Designing a minibinder for a Pandoraea DUF1653 protein

The target was a DUF1653 domain-containing protein from Pandoraea, possibly a single domain of it. The site spanned several β-strands and their neighboring loops.

Target sequence: MLSNVPVSSAESTPEIEAFRPGVYRHYKGNCYLALGIARADETDEPVVVYTRLYPREGLPMSTRLLRIWNEPVMTDDGPVARFTYIGHTTPAA

Starting 67-residue minibinder: QSYYDFEGMTAQEIVRSVLENNPELVAYIRANAGEDMYEYLELVANGEEDSEEARRLRRRLLRRARR

Computed backbone of the complex, before any changes:
Amino acid sequence: MLSNVPVSSAESTPEIEAFRPGVYRHYKGNCYLALGIARADETDEPVVVYTRLYPREGLPMSTRLLRIWNEPVMTDDGPVARFTYIGHTTPAA
Amino acid sequence: QSYYDFEGMTAQEIVRSVLENNPELVAYIRANAGEDMYEYLELVANGEEDSEEARRLRRRLLRRARR
Repeated sequence: MLSNVPVSSAESTPEIEAFRPGVYRHYKGNCYLALGIARADETDEPVVVYTRLYPREGLPMSTRLLRIWNEPVMTDDGPVARFTYIGHTTPAA
Repeated sequence: QSYYDFEGMTAQEIVRSVLENNPELVAYIRANAGEDMYEYLELVANGEEDSEEARRLRRRLLRRARR
């Protein structure tokens, strides 16, 4: 009898449910593989867990608040998506 | 230098290209993100991201990141 927590508590907000793991292009051109959403231990906020898909020194995995992941970025040419979903490996066929 | 042109490629093609053409990055990922991340990348590159093994690996990786 470890837990009586309802299974429905694992279903989260619409933003979390809409998130698609897979490959994303950052607006500066580099690509990342997003694994999914984790809960930040200190703040209880959802974060995207992802890794870079280009060579660089340093730790390859990072987190970003889900809300900030989804926010547009203002550029000289107006607002653009910070990350644009490319897809996952399974084609729509 | 900080930009990598993957325009027009599928996710599978992008990951496959990374694994084939960037052995230093792959080695760094294995050493610093672990073998589970490497195995997951291989499954994605092979079009198997929806497999039971890939889903299990992804869950394990996400649990570690929540620490």

Every structure and effect on binding described here came from computation, and none was measured. Each trial made replacements in the parent, meaning the best binder so far.

Trial 1. E7I and D50Q removed two acidic loop residues from the starting design, which had no reliable pose to read contacts from. Predicted affinity fell. The variant could not be placed reliably either, leaving the drop unexplained.

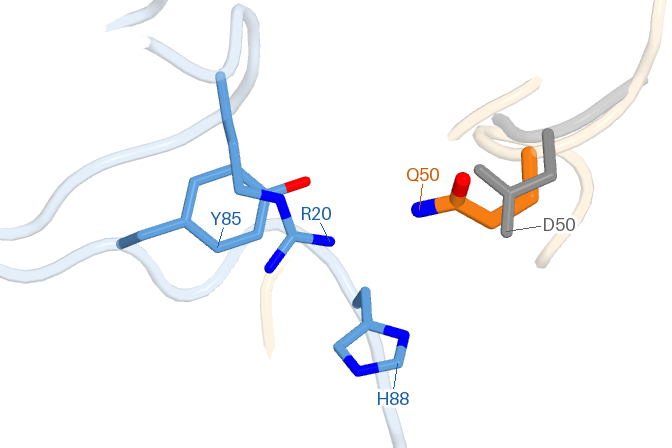
D50Q with target R20, Y85 and H88, showing the old side chain in gray, the new in orange and target residues in blue. Throughout, dashed lines are the polar contacts of just the one model drawn; only those that persist from model to model count as bonds in the text.

Trial 2. N22S changed a loop and R66Y changed helix 4 of the same unplaced parent. The pair was predicted to improve binding and was kept. Y66 lay against target A38, R39, A40, V47, V49 and T63, while S22 found no steady partner. An aromatic ring plausibly suited this largely nonpolar patch better than arginine, though neither replacement was tested alone.

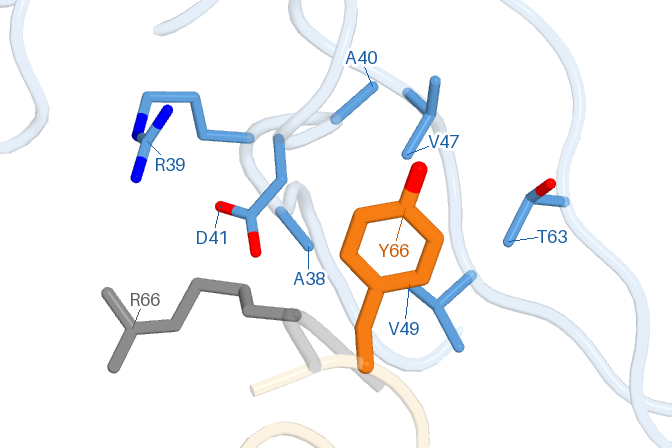
R66Y with target A38, R39, V47, V49 and T63.

Trial 3. Y28M and N32Q altered helix 2, where both old residues touched target P60, and Y28 also hydrogen-bonded to the G58 backbone. Predicted affinity rose sharply, making this the parent. M28 retained P60, while Q32 lay along target L59, P60 and M61 and hydrogen-bonded to the M61 backbone. Glutamine's extra methylene may have brought its amide within reach, although M28 could share the credit.

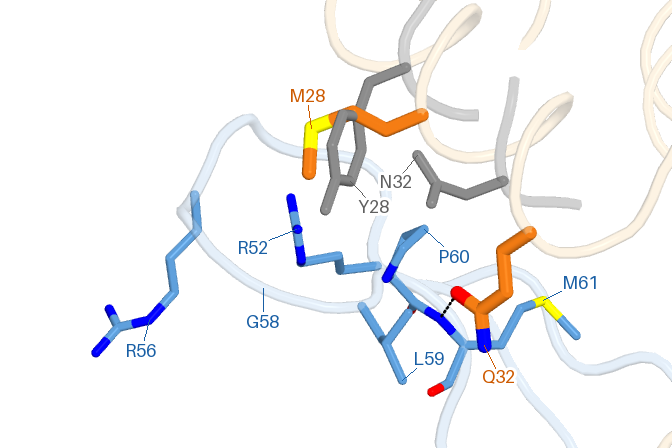
Y28M and N32Q with target G58, L59, P60 and M61.

Trial 4. Q32A removed that amide, L62R replaced a leucine resting on target L35, G36 and V49, and Y66R replaced a ring then touching target R39. The set was predicted to be very damaging, and no reliable pose remained. Losing a hydrogen bond and pushing charge into a hydrophobic patch were both plausible causes.

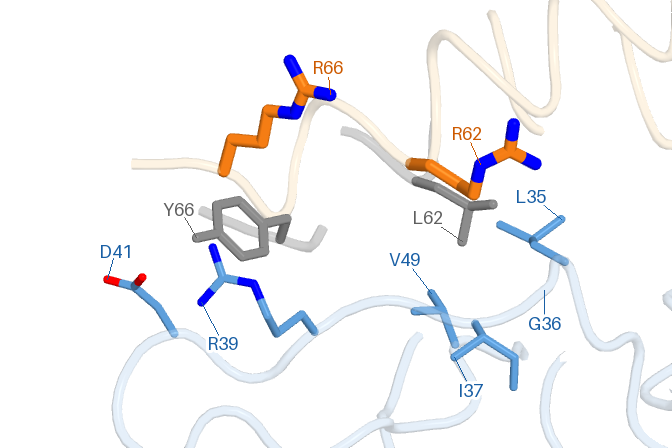
L62R and Y66R with target L35, G36, R39 and V49.

Trial 5. V18Y and M37F put aromatic rings in helices 1 and 3, where the old residues touched target L53 and L35, respectively. Predicted affinity fell steeply. The variant had no dependable pose, so crowding by the larger, stiffer side chains was only a guess.

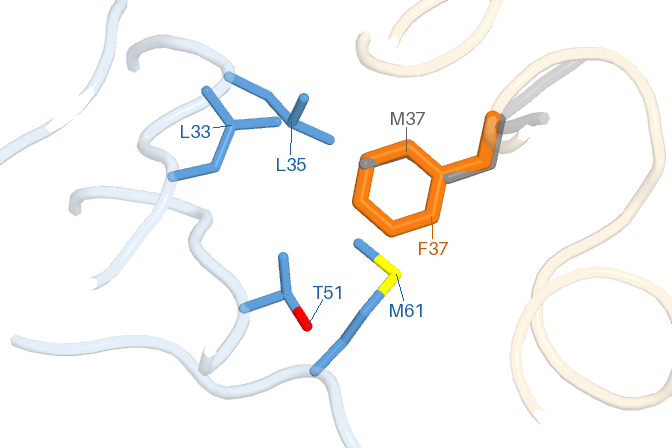
M37F with target L33, L35, T51 and M61.

Trial 6. L25F enlarged a residue lying on target L53 and Y54, and Q32M replaced the glutamine along target L59 to M61. Together they were predicted to destabilize the complex greatly. F25 added target P55, but M32 lost M61, and binder A11 lost its backbone hydrogen bond to target G87. Extra nonpolar contact apparently could not make up for the missing bonds.

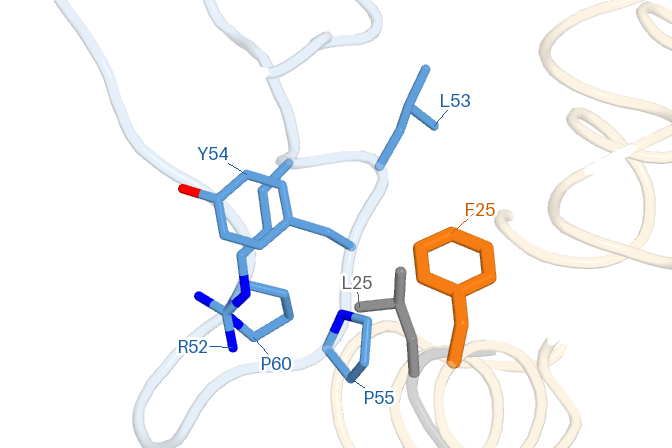
L25F with target L53, Y54 and P55.

Trial 7. Y3L and Y4F changed loop tyrosines that grazed target P55 and N30, while L25I changed the leucine on target L53 and Y54. Predicted affinity dropped far below the parent's. Neither loop residue held a contact, and I25 traded L53 for P55. Branching nearer the backbone may have fitted this helical position poorly.

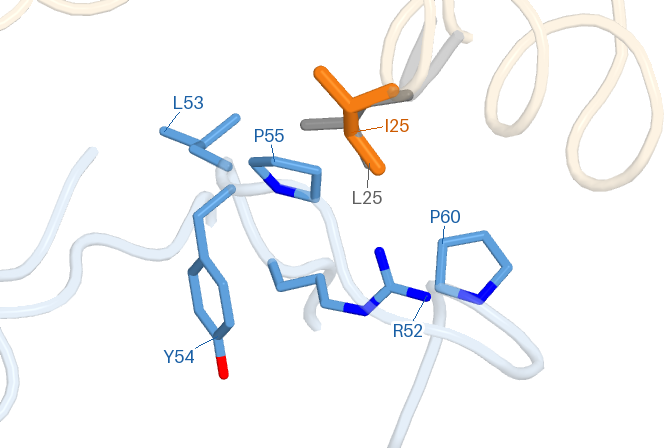
L25I with target L53, Y54 and P55.

Trial 8. Q32A shortened the glutamine bonded to target M61, and E49D shortened a loop glutamate bonded to target H88. This was predicted to impair binding severely. The binder shifted: D49 hydrogen-bonded to target Y85 and the H88 backbone, while A32 touched M61 without bonding. That loss, along with the bond from binder A11 to target G87, probably outweighed the gains.

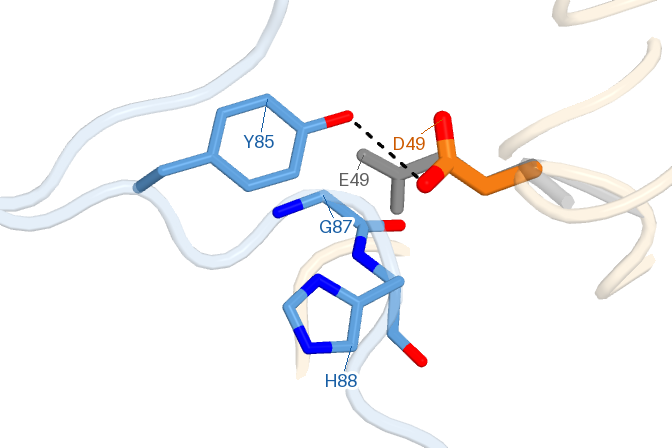
E49D with target Y85, G87 and H88.

Trial 9. F6D, M28K and A65W came together. F6 had touched target C31 and bonded through its backbone to R25, M28 had rested on target P60, and A65 had grazed target V49. The set was predicted to be advantageous and became the parent. D6 added a salt bridge to R25, and W65 packed against V49. K28 kept P60 and hydrogen-bonded to the target R56 backbone, despite the nearby positive charge of target R52. Any of these gains could have contributed.

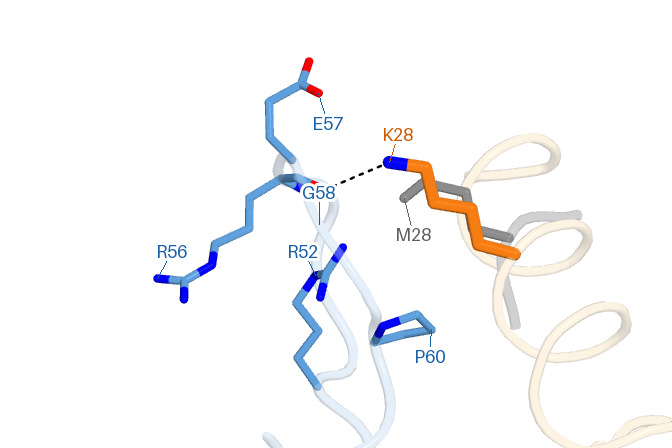
M28K with target R52, R56 and P60.

Trial 10. L61K and L62M replaced two helix 4 leucines on target L35, with L62 also touching G36 and V49. Predicted affinity fell sharply. M62 extended to target I37 and A38, but K61 had no steady contact. Giving up hydrophobic cover over L35 for a charged side chain was a likely cost.

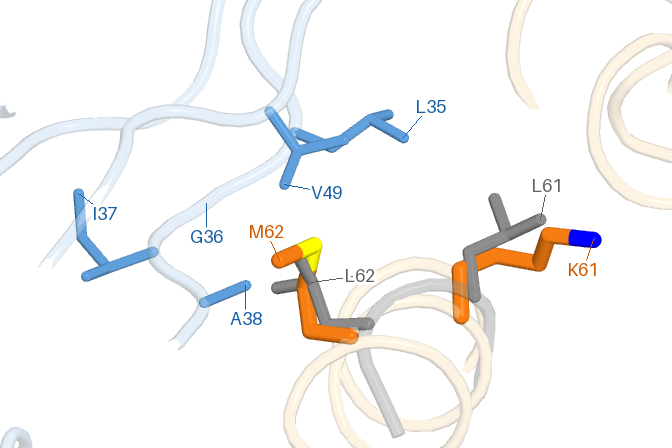
L61K and L62M with target L35, G36, I37, A38 and V49.

Trial 11. V18Y, R58W and L62I changed the valine on target L53, the arginine on target P21 and L35, and the leucine on target L35, G36 and V49. They were predicted to be highly damaging, leaving no trustworthy pose. Both variants carrying V18Y ended this way, hinting that tyrosine was too large there.

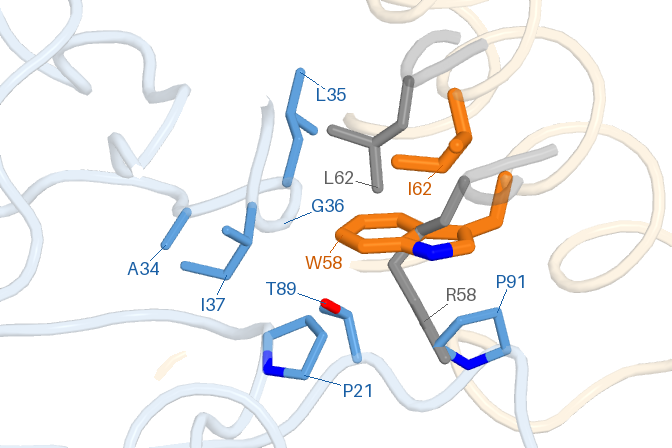
R58W and L62I with target P21, L35, G36 and I37.

Trial 12. S2N altered a serine on target G29, V15F a valine skimming target V23 and L53, and L62M the leucine on the target's L35 patch. The complex was predicted to be much less stable. F15 packed against L53, but M62 touched only target I37, and hydrogen bonds to target R25, N30 and R56 disappeared. Added bulk may have disturbed the fit across the site.

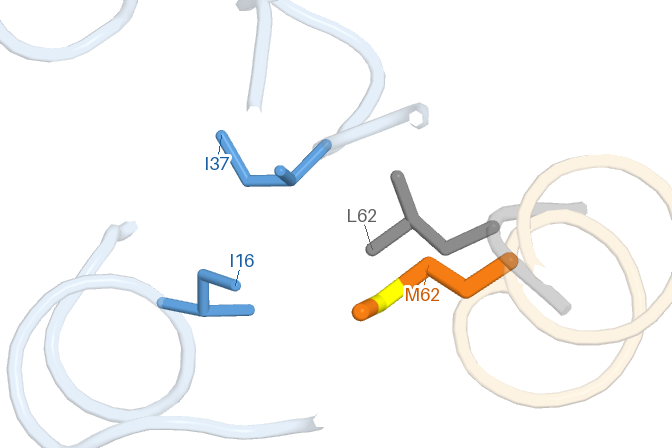
L62M with target I16 and I37.

Trial 13. E49D shortened the glutamate on target H88, and R58A trimmed the arginine on target P21 and L35. The pair was predicted to be tolerated, with essentially no change, so the parent stayed. D49 kept a hydrogen bond to H88, while A58 only brushed L35. Both long side chains seemed dispensable, which pointed toward Q32A as the problem in trial 8.

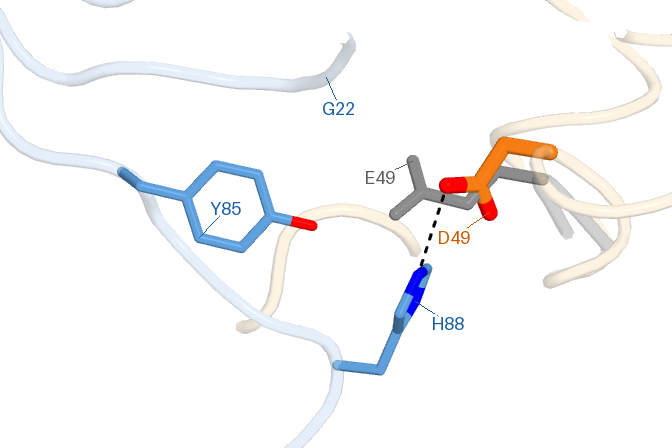
E49D with target G22, Y85 and H88.

Trial 14. Q1M, Y3I and K28I made three positions more hydrophobic. Q1 had grazed target K28 and N30, Y3 had touched target N30, Y54 and P55, and binder K28 had engaged target R56 and P60. Predicted affinity fell a long way. In a shifted pose, I28 touched target P60 and M61, M1 and I3 had no steady partners, and the salt bridge to target R25 vanished. The N-terminal loop had apparently lost its anchoring.

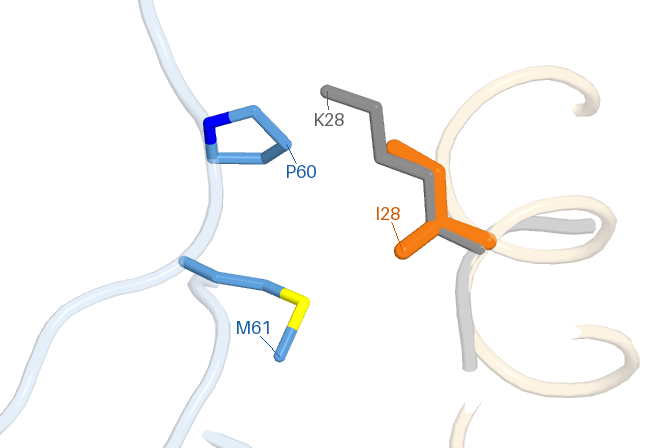
K28I with target P60 and M61.

Trial 15. D6F removed the charge paired with target R25, A11D changed an alanine nestled against target V23, I86 and H88, and Q32A removed the amide bonded to target M61. They were predicted to impair binding heavily. The pose moved, F6 returned to target C31, and A32 touched only P60. D11 bonded to the H88 backbone but lost the backbone pairing with target G87, perhaps because that spot suited a small, uncharged residue.

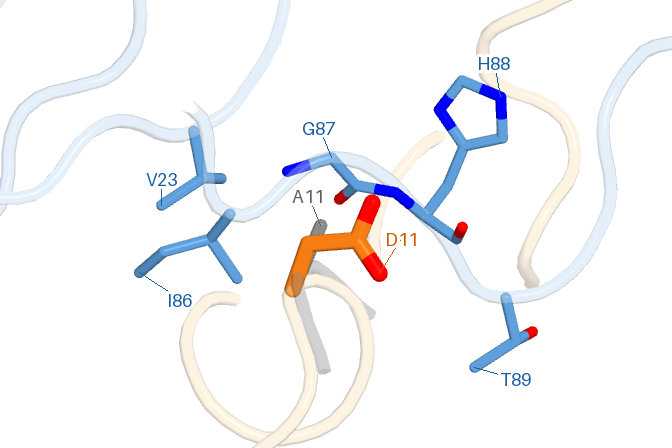
A11D with target V23, I86, G87 and H88.

Trial 16. Q32A, W65R and Y66R replaced residues touching target L59 to M61, V49 and A38, respectively. A large fall in predicted affinity followed. The binder shifted, A32 scarcely reached M61, and neither arginine held a contact. Charged side chains were probably poor substitutes for rings on this nonpolar surface, although Q32A confounded the comparison.

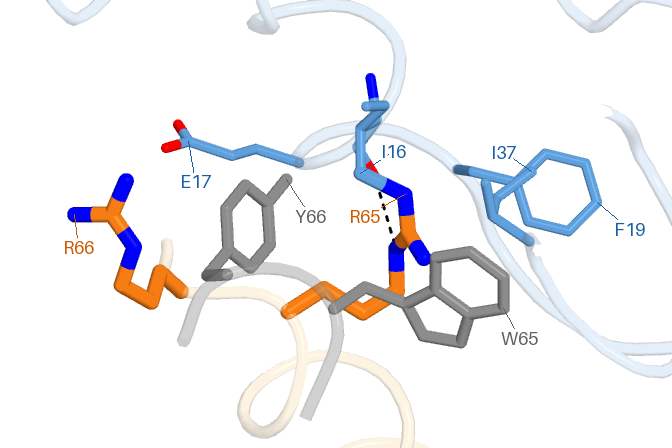
W65R and Y66R with target I16, E17, F19 and I37.

The best design came from trial 9 and was predicted to bind far better than the start. It carried F6D, N22S, Y28K (by way of methionine), N32Q, A65W and R66Y.

Its sequence: QSYYDDEGMTAQEIVRSVLENSPELVAKIRAQAGEDMYEYLELVANGEEDSEEARRLRRRLLRRWYR

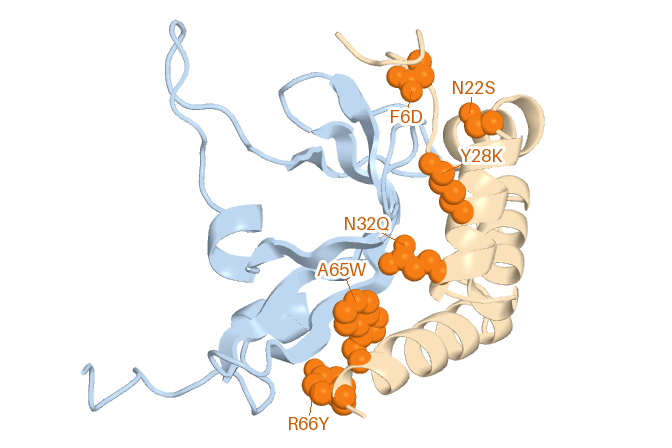
The final complex, with the target in pale blue, the binder in pale orange and side chains differing from the start as orange spheres.

The predictions favored hydrophobic cover over the target's strands: binder M37, Y40, L61 and L62 around target L35, with aromatic W65 and Y66 on target V49 and A38. Beside target L53, they favored modest aliphatic side chains at binder positions 18 and 25.

They also favored polar anchors around that core: glutamine at binder position 32 for the target M61 backbone, aspartate at 6 for target R25, and lysine at 28 for the target R56 backbone. A small A11 accompanied backbone pairing with target G87, and binder Y3 linked target N30, Y54 and P55. Binder positions 49 and 58 accepted shorter residues.

The changes to avoid, by these predictions, were removing the amide at binder position 32, adding charge at 11, 61, 62, 65 or 66, and placing rings at 15, 18, 25 or 37. Because replacements always came in groups, each single-position preference remained an inference.